# A nanobody against Immunity protein 7, one mutation at a time

The surface that this nanobody covered on its target, Immunity protein 7 of a polymorphic toxin system, was built mainly from two helices and the loops around them, with a short strand at one edge. It mixed exposed hydrophobic side chains with lysines and other polar residues.

Target sequence: MYQYHGWAVVIEGTGDEAGNGGKVNIYEKVKKYIEDLQPNVDVLDMKAINGQYHLWMTGLWNREPSSKFSPAEIMNNIGIIAPGSYGMLYVFNNEHPKHSNEFKVYVLARGNVEEKNDPFLSPLIPVVADDSDI

Starting nanobody, 117 residues: QVQLQESGGGLVEAGGSLRLSCLGSGLTSSVYAVGWFRQAPGKEREFVASIFMDDGDTNYADSVKGRFTISRDNAKNTVYLQMSSLKPEDTAVYYCAGVLTVGRNVWGQGTQVTVSS

Residues are numbered sequentially along each chain, not by an antibody scheme. All structures and binding outcomes here were predicted by computer, and none was measured in an experiment.

In the starting model, the binder's CDR1 and CDR2 loops gathered around target K29, K32 and I81, while CDR3 lay against target Y33, N77 and I80. Framework residues F37, R45 and F47 reached the neighboring stretch formed by target I80, P83, G111 and N112. Each step tested a mutation on the baseline, meaning the best design up to that point.

## Step 1: Y32F

With Y32F in CDR1, the binder was predicted to bind the target more loosely. The tyrosine had rested against target K29, K32 and I81 and made a hydrogen bond to the K29 backbone. Phenylalanine kept the packing but, lacking the hydroxyl, lost the bond. Hydrogen bonds from binder R45 to target N112 and from binder G103 to target Y33 also disappeared. The hydroxyl probably helped fix the ring in place, and the baseline kept Y32.

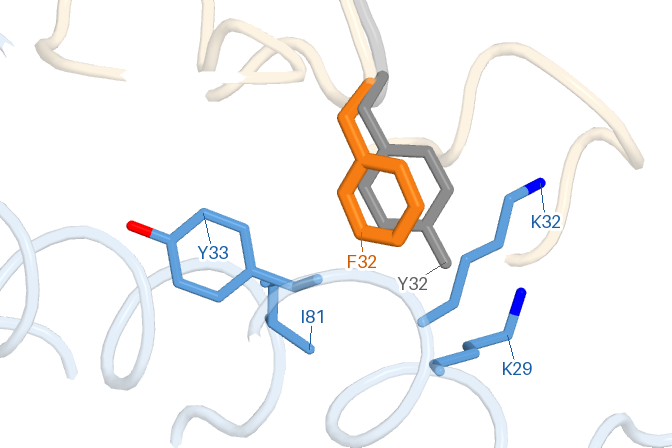
Y32F beside target K29, K32, Y33 and I81, with the old side chain in gray, the new one in orange and target residues in blue. Here and below, any dashes link polar atoms that lie close in one sampled model; the text follows the consensus of the predictions, so the two can differ.

## Step 2: D57G

In the D57G variant, the modelled bond with the target was stronger than in the baseline. This CDR2 aspartate had packed against target K29 and formed a salt bridge with it, whereas glycine only grazed target V24. Binder F52, however, now reached target V24 and I26, and binder S50 gained a hydrogen bond to the backbone of target I80, although binder G103 lost its bond to target Y33.

Binder D54 and D55 could still pair with K29, so D57 may have been dispensable, and glycine may have let the loop settle closer. D57G was carried forward.

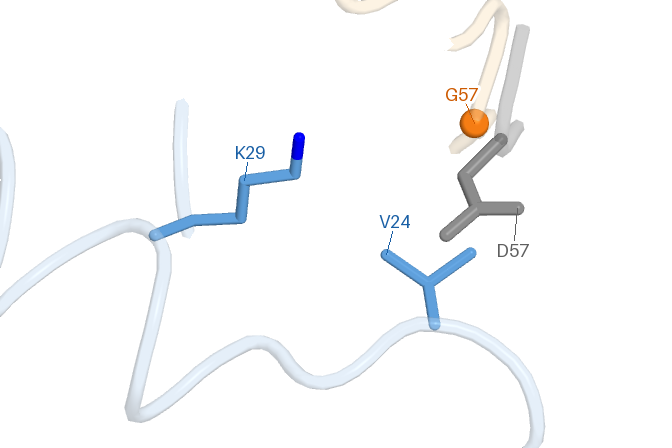
D57G with target V24 and K29.

## Step 3: D55Q

D55Q, also in CDR2, strongly disfavored binding in the prediction. The aspartate had formed a salt bridge with target K29. Glutamine is both neutral and longer, and either difference could have mattered. The variant could not be placed on the target with confidence, so its contacts offered no explanation. D55 stayed.

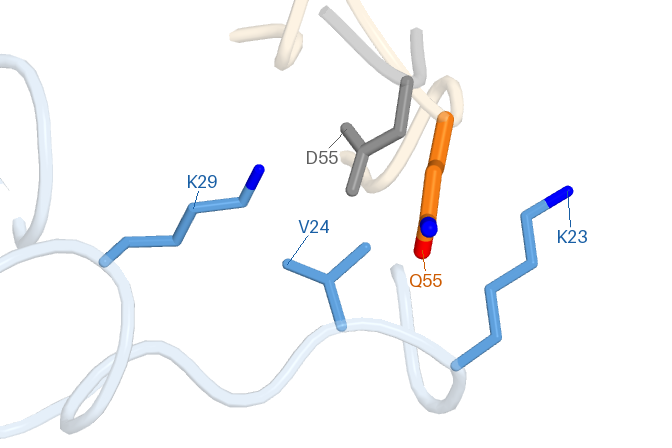
D55Q with target K23, V24 and K29.

## Step 4: D54N

In the D54N variant, the binder's predicted hold on the target was weaker. In the baseline, this CDR2 aspartate formed salt bridges with target K29 and K32. Asparagine managed only a hydrogen bond to K29. Because the two side chains have nearly the same shape, the comparison suggested that negative charge was useful beside these lysines. The mutation was dropped.

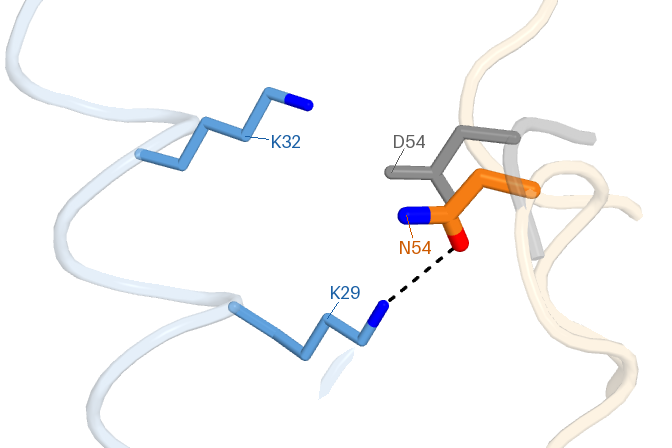
D54N with target K29 and K32.

## Step 5: V99L

The computed affinity of V99L was far lower than the baseline's. This CDR3 valine had sat against target N77 and I80. Leucine touched both and added I81, but binder N105 lost its backbone hydrogen bond to target E73. An extra hydrophobic contact can look attractive, yet here the larger side chain may have propped the loop away from the helix. The baseline was unchanged.

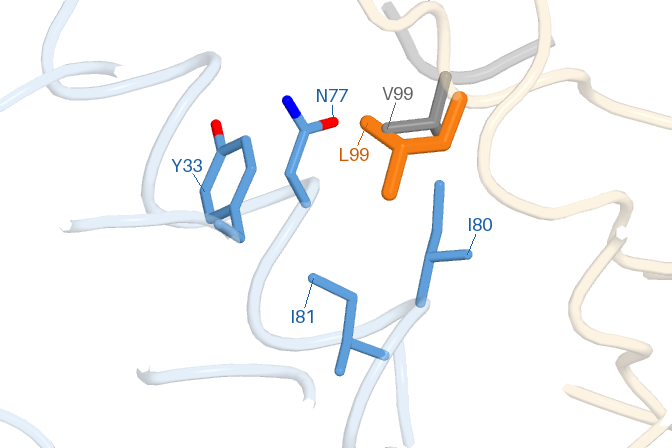
V99L with target Y33, N77, I80 and I81.

## Step 6: F52I

F52I sharply decreased the predicted affinity relative to the baseline. From CDR2, the phenylalanine had spanned target V24, I26, K29 and I81. Isoleucine kept K29 and I81 but no longer reached V24 or I26. Hydrophobicity alone was apparently insufficient, with the broad ring needed to cover the whole patch. F52 was retained.

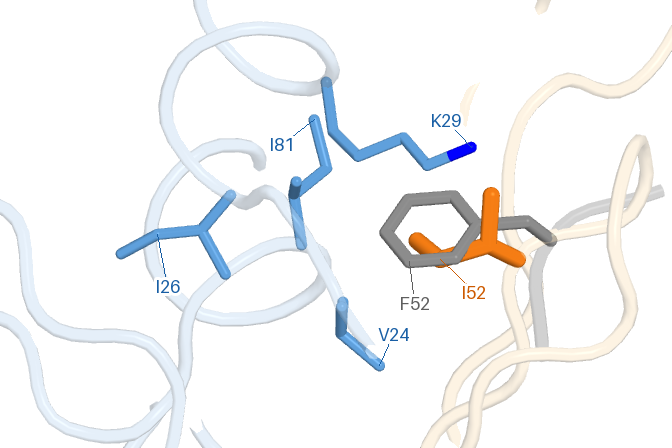
F52I with target V24, I26, K29 and I81.

## Step 7: V102T

Once V102T was introduced into CDR3, the binder was predicted to bind more tightly. Valine had only brushed target L37 and K68, and threonine only brushed L37. The gains appeared next door: binder G103 recovered its backbone hydrogen bond to target Y33, and binder R104 packed against target E73 and formed a salt bridge with it.

Threonine resembles valine with a hydroxyl in place of one methyl group. That polarity may have suited a loosely contacting position and favored a better loop arrangement. The baseline became D57G/V102T.

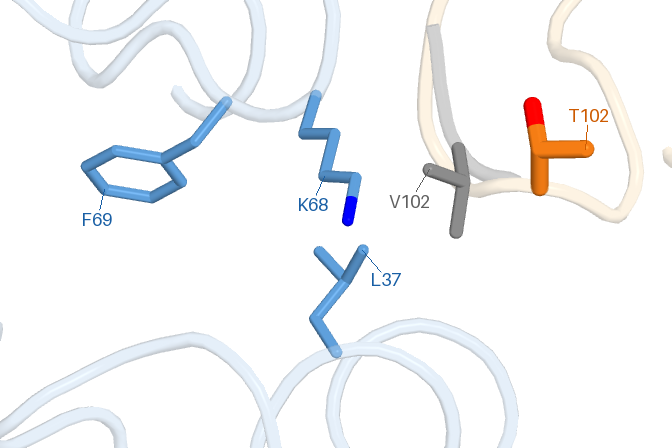
V102T with target L37, K68 and F69.

## Step 8: N59M

In the N59M variant, the modelled association with the target was weaker than in the baseline. The CDR2 asparagine had lain against target P83, and methionine extended that contact to V24 and I26. Elsewhere, binder V99 picked up target I81 and binder R104 picked up target K68, while binder E44 stopped packing against target E114. These mostly added contacts did not account for the decline. N59 stayed.

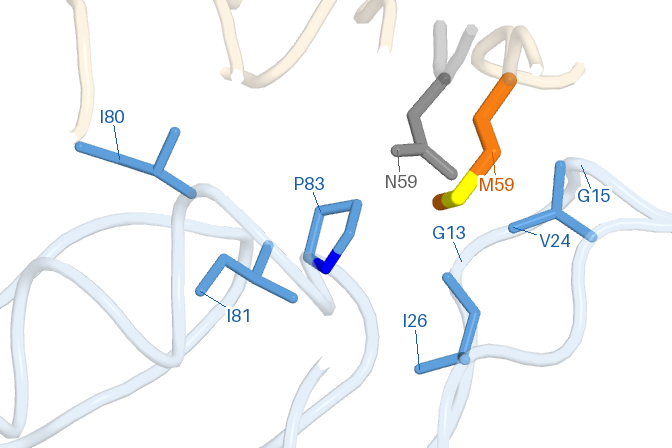
N59M with nearby target residues, including V24, I26, I80, I81 and P83.

## Step 9: D55E

D55E was predicted to disfavor binding heavily. Glutamate preserved both the charge and the salt bridge to target K29, yet over in CDR3, binder G103 lost its bond to target Y33 and binder R104 lost its salt bridge to target E73. Charge was therefore not the whole requirement at position 55. One plausible reading was that the longer side chain shifted how the binder sat. The mutation was not kept.

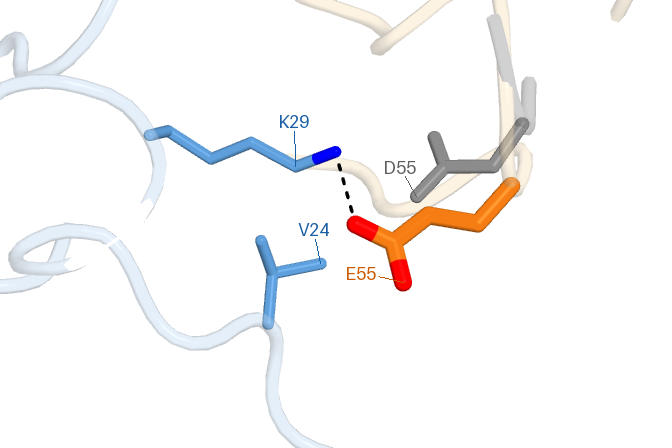
D55E with target V24 and K29.

## Step 10: D55N

In the D55N variant, the computed hold on the target was much weaker. Asparagine matched aspartate in length but made only glancing contact with target K29, without a salt bridge. CDR3 again lost its hydrogen bond to target Y33 and its salt bridge to E73, and new contacts with target K68 and I81 did not compensate. Together with the glutamine and glutamate results, this implied that position 55 needed short reach and negative charge at once. The baseline kept its aspartate.

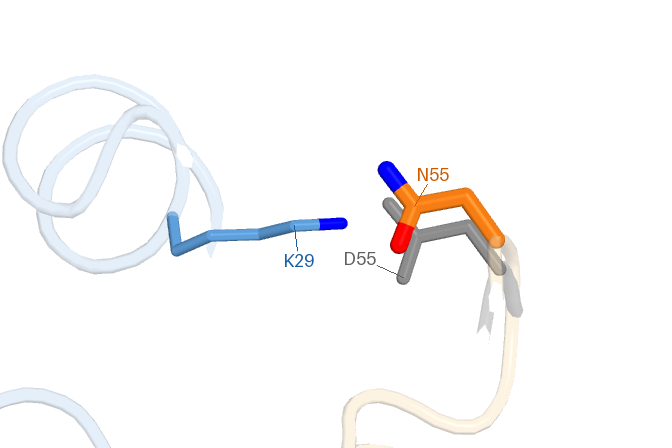
D55N with target K29.

## Step 11: T102I

Predicted affinity for T102I was lower than for the baseline. Where threonine had grazed target L37, isoleucine made a backbone hydrogen bond to target K68. However, binder G103 let go of target Y33 and binder R104 let go of target E73, undoing the contacts gained in step 7. With both valine and isoleucine trailing threonine, a small polar residue seemed the better fit for this loop. T102 remained.

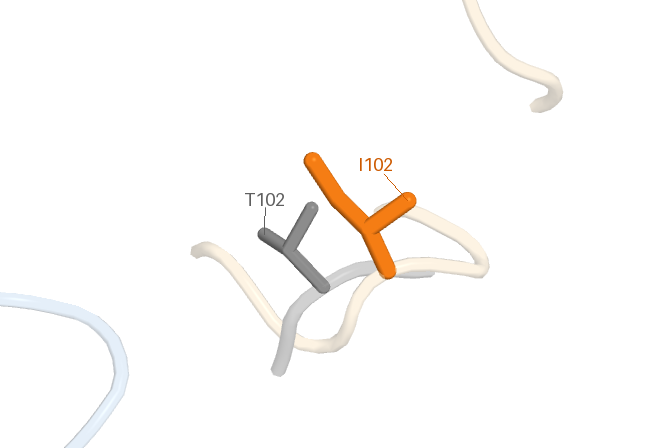
T102I, with no target residue near enough to be drawn.

## Step 12: V99A

V99A increased the computed affinity relative to the baseline. In this baseline, valine packed against target Y33, N77 and I80, whereas alanine touched only N77. New backbone hydrogen bonds formed from binder L100 to target Y33 and from binder R104 to target N77. Binder G103 gave up its bond to Y33, and binder Y32 its packing against target K32.

Read alongside V99L, this suggested that less bulk at position 99 let the CDR3 backbone approach the target more closely. The baseline became D57G/V99A/V102T.

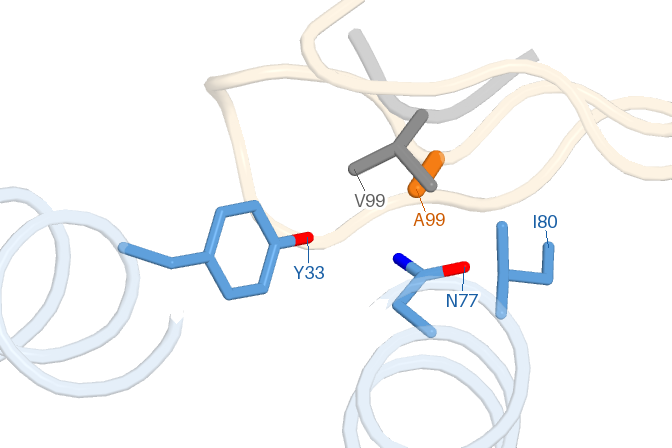
V99A with target Y33, N77 and I80.

## Step 13: F52A

With F52A in place, the binder was predicted to bind far more loosely. Of the ring's partners, target V24, I26, K29 and I81, alanine retained only K29. The neighbors rearranged too: binder Y32 left K29 to hydrogen-bond with target D36, binder S50 lost its packing against target I80, and binder A33 moved against target I80 and I81. As with isoleucine, the likely cost was leaving the hydrophobic patch partly uncovered. F52 stayed.

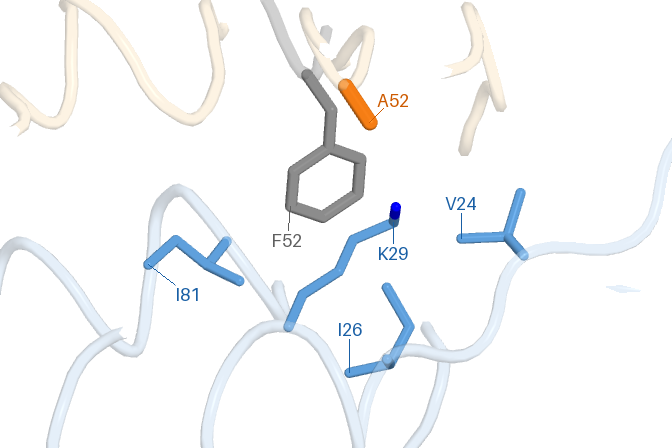
F52A with target V24, I26, K29 and I81.

## Step 14: D55W

In the D55W variant, the predicted bond with the target was far weaker than in the baseline. Tryptophan replaced the salt-bridging partner of target K29 with a large neutral ring, and no reliable binding arrangement emerged. New contacts could not be assessed, but the result agreed with the apparent need for a short acidic side chain. The mutation was discarded.

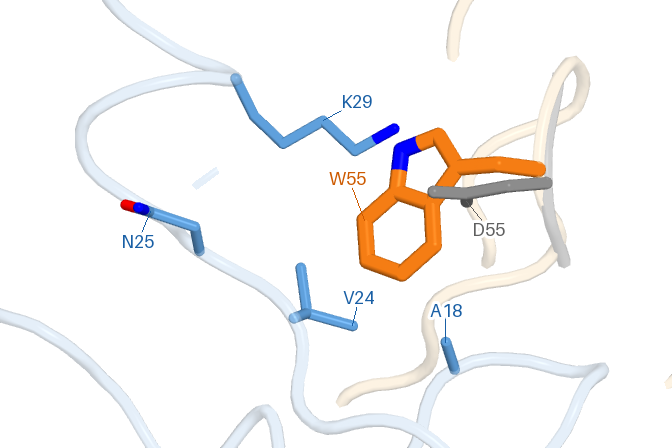
D55W laid onto the earlier design's pose, with target A18, V24, N25 and K29.

## Step 15: T58E

T58E had an essentially neutral influence on predicted binding. This CDR2 threonine had hydrogen-bonded to the backbone of target E17 through both its side chain and its own backbone. Glutamate lost those bonds and only skimmed target D16 and V24, while binder N59 lost a hydrogen bond to the backbone of target I81. Why these losses cost so little was unclear from the contacts. With no gain, the baseline kept T58.

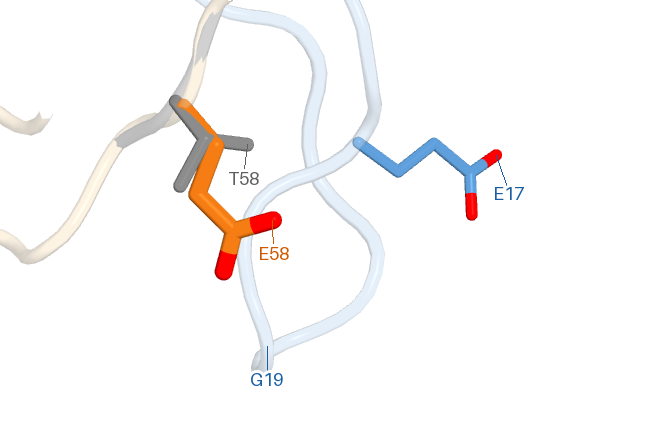
T58E with target E17 and G19.

## The final design

The best design overall was D57G/V99A/V102T. Its predicted binding was far better than that of the starting nanobody, and its interface was modelled with confidence.

Final sequence: QVQLQESGGGLVEAGGSLRLSCLGSGLTSSVYAVGWFRQAPGKEREFVASIFMDDGGTNYADSVKGRFTISRDNAKNTVYLQMSSLKPEDTAVYYCAGALTTGRNVWGQGTQVTVSS

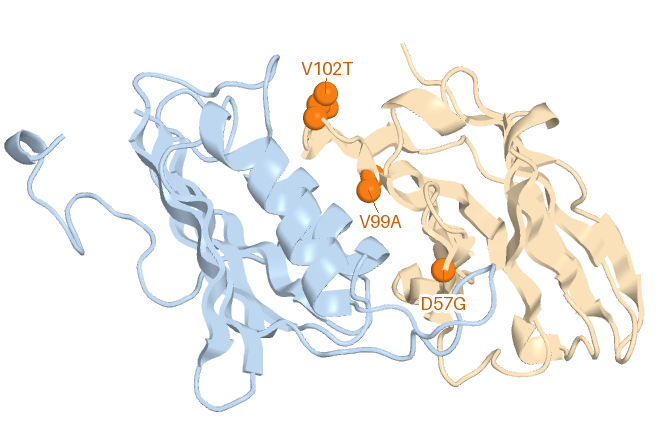
The final complex, with the target in pale blue, the binder in pale orange and the side chains that differ from the start as orange spheres.

## What this target wants from a binder

Around target K29, the predictions favored aspartates at binder positions 54 and 55 and a tyrosine at 32 that could bond to the lysine's backbone. Position 55 was especially strict, with neutral, longer and bulky replacements all faring much worse. Over target V24, I26 and I81, they favored the aromatic ring of binder F52 above smaller aliphatic side chains.

Elsewhere they favored modest size: glycine at binder position 57, alanine at 99 and the small polar threonine at 102. With these in place, CDR3 hydrogen-bonded to target Y33, E73 and N77, and binder R104 paired with E73. Framework F37, R45 and F47 kept their contacts with target I80, N112 and P83, respectively, but were never varied.

The changes to avoid, by these predictions, were removing the charge at 54, replacing D55, shrinking F52, dropping the hydroxyl of Y32 and adding hydrophobic bulk at 59, 99 or 102, even where that bulk made new contacts.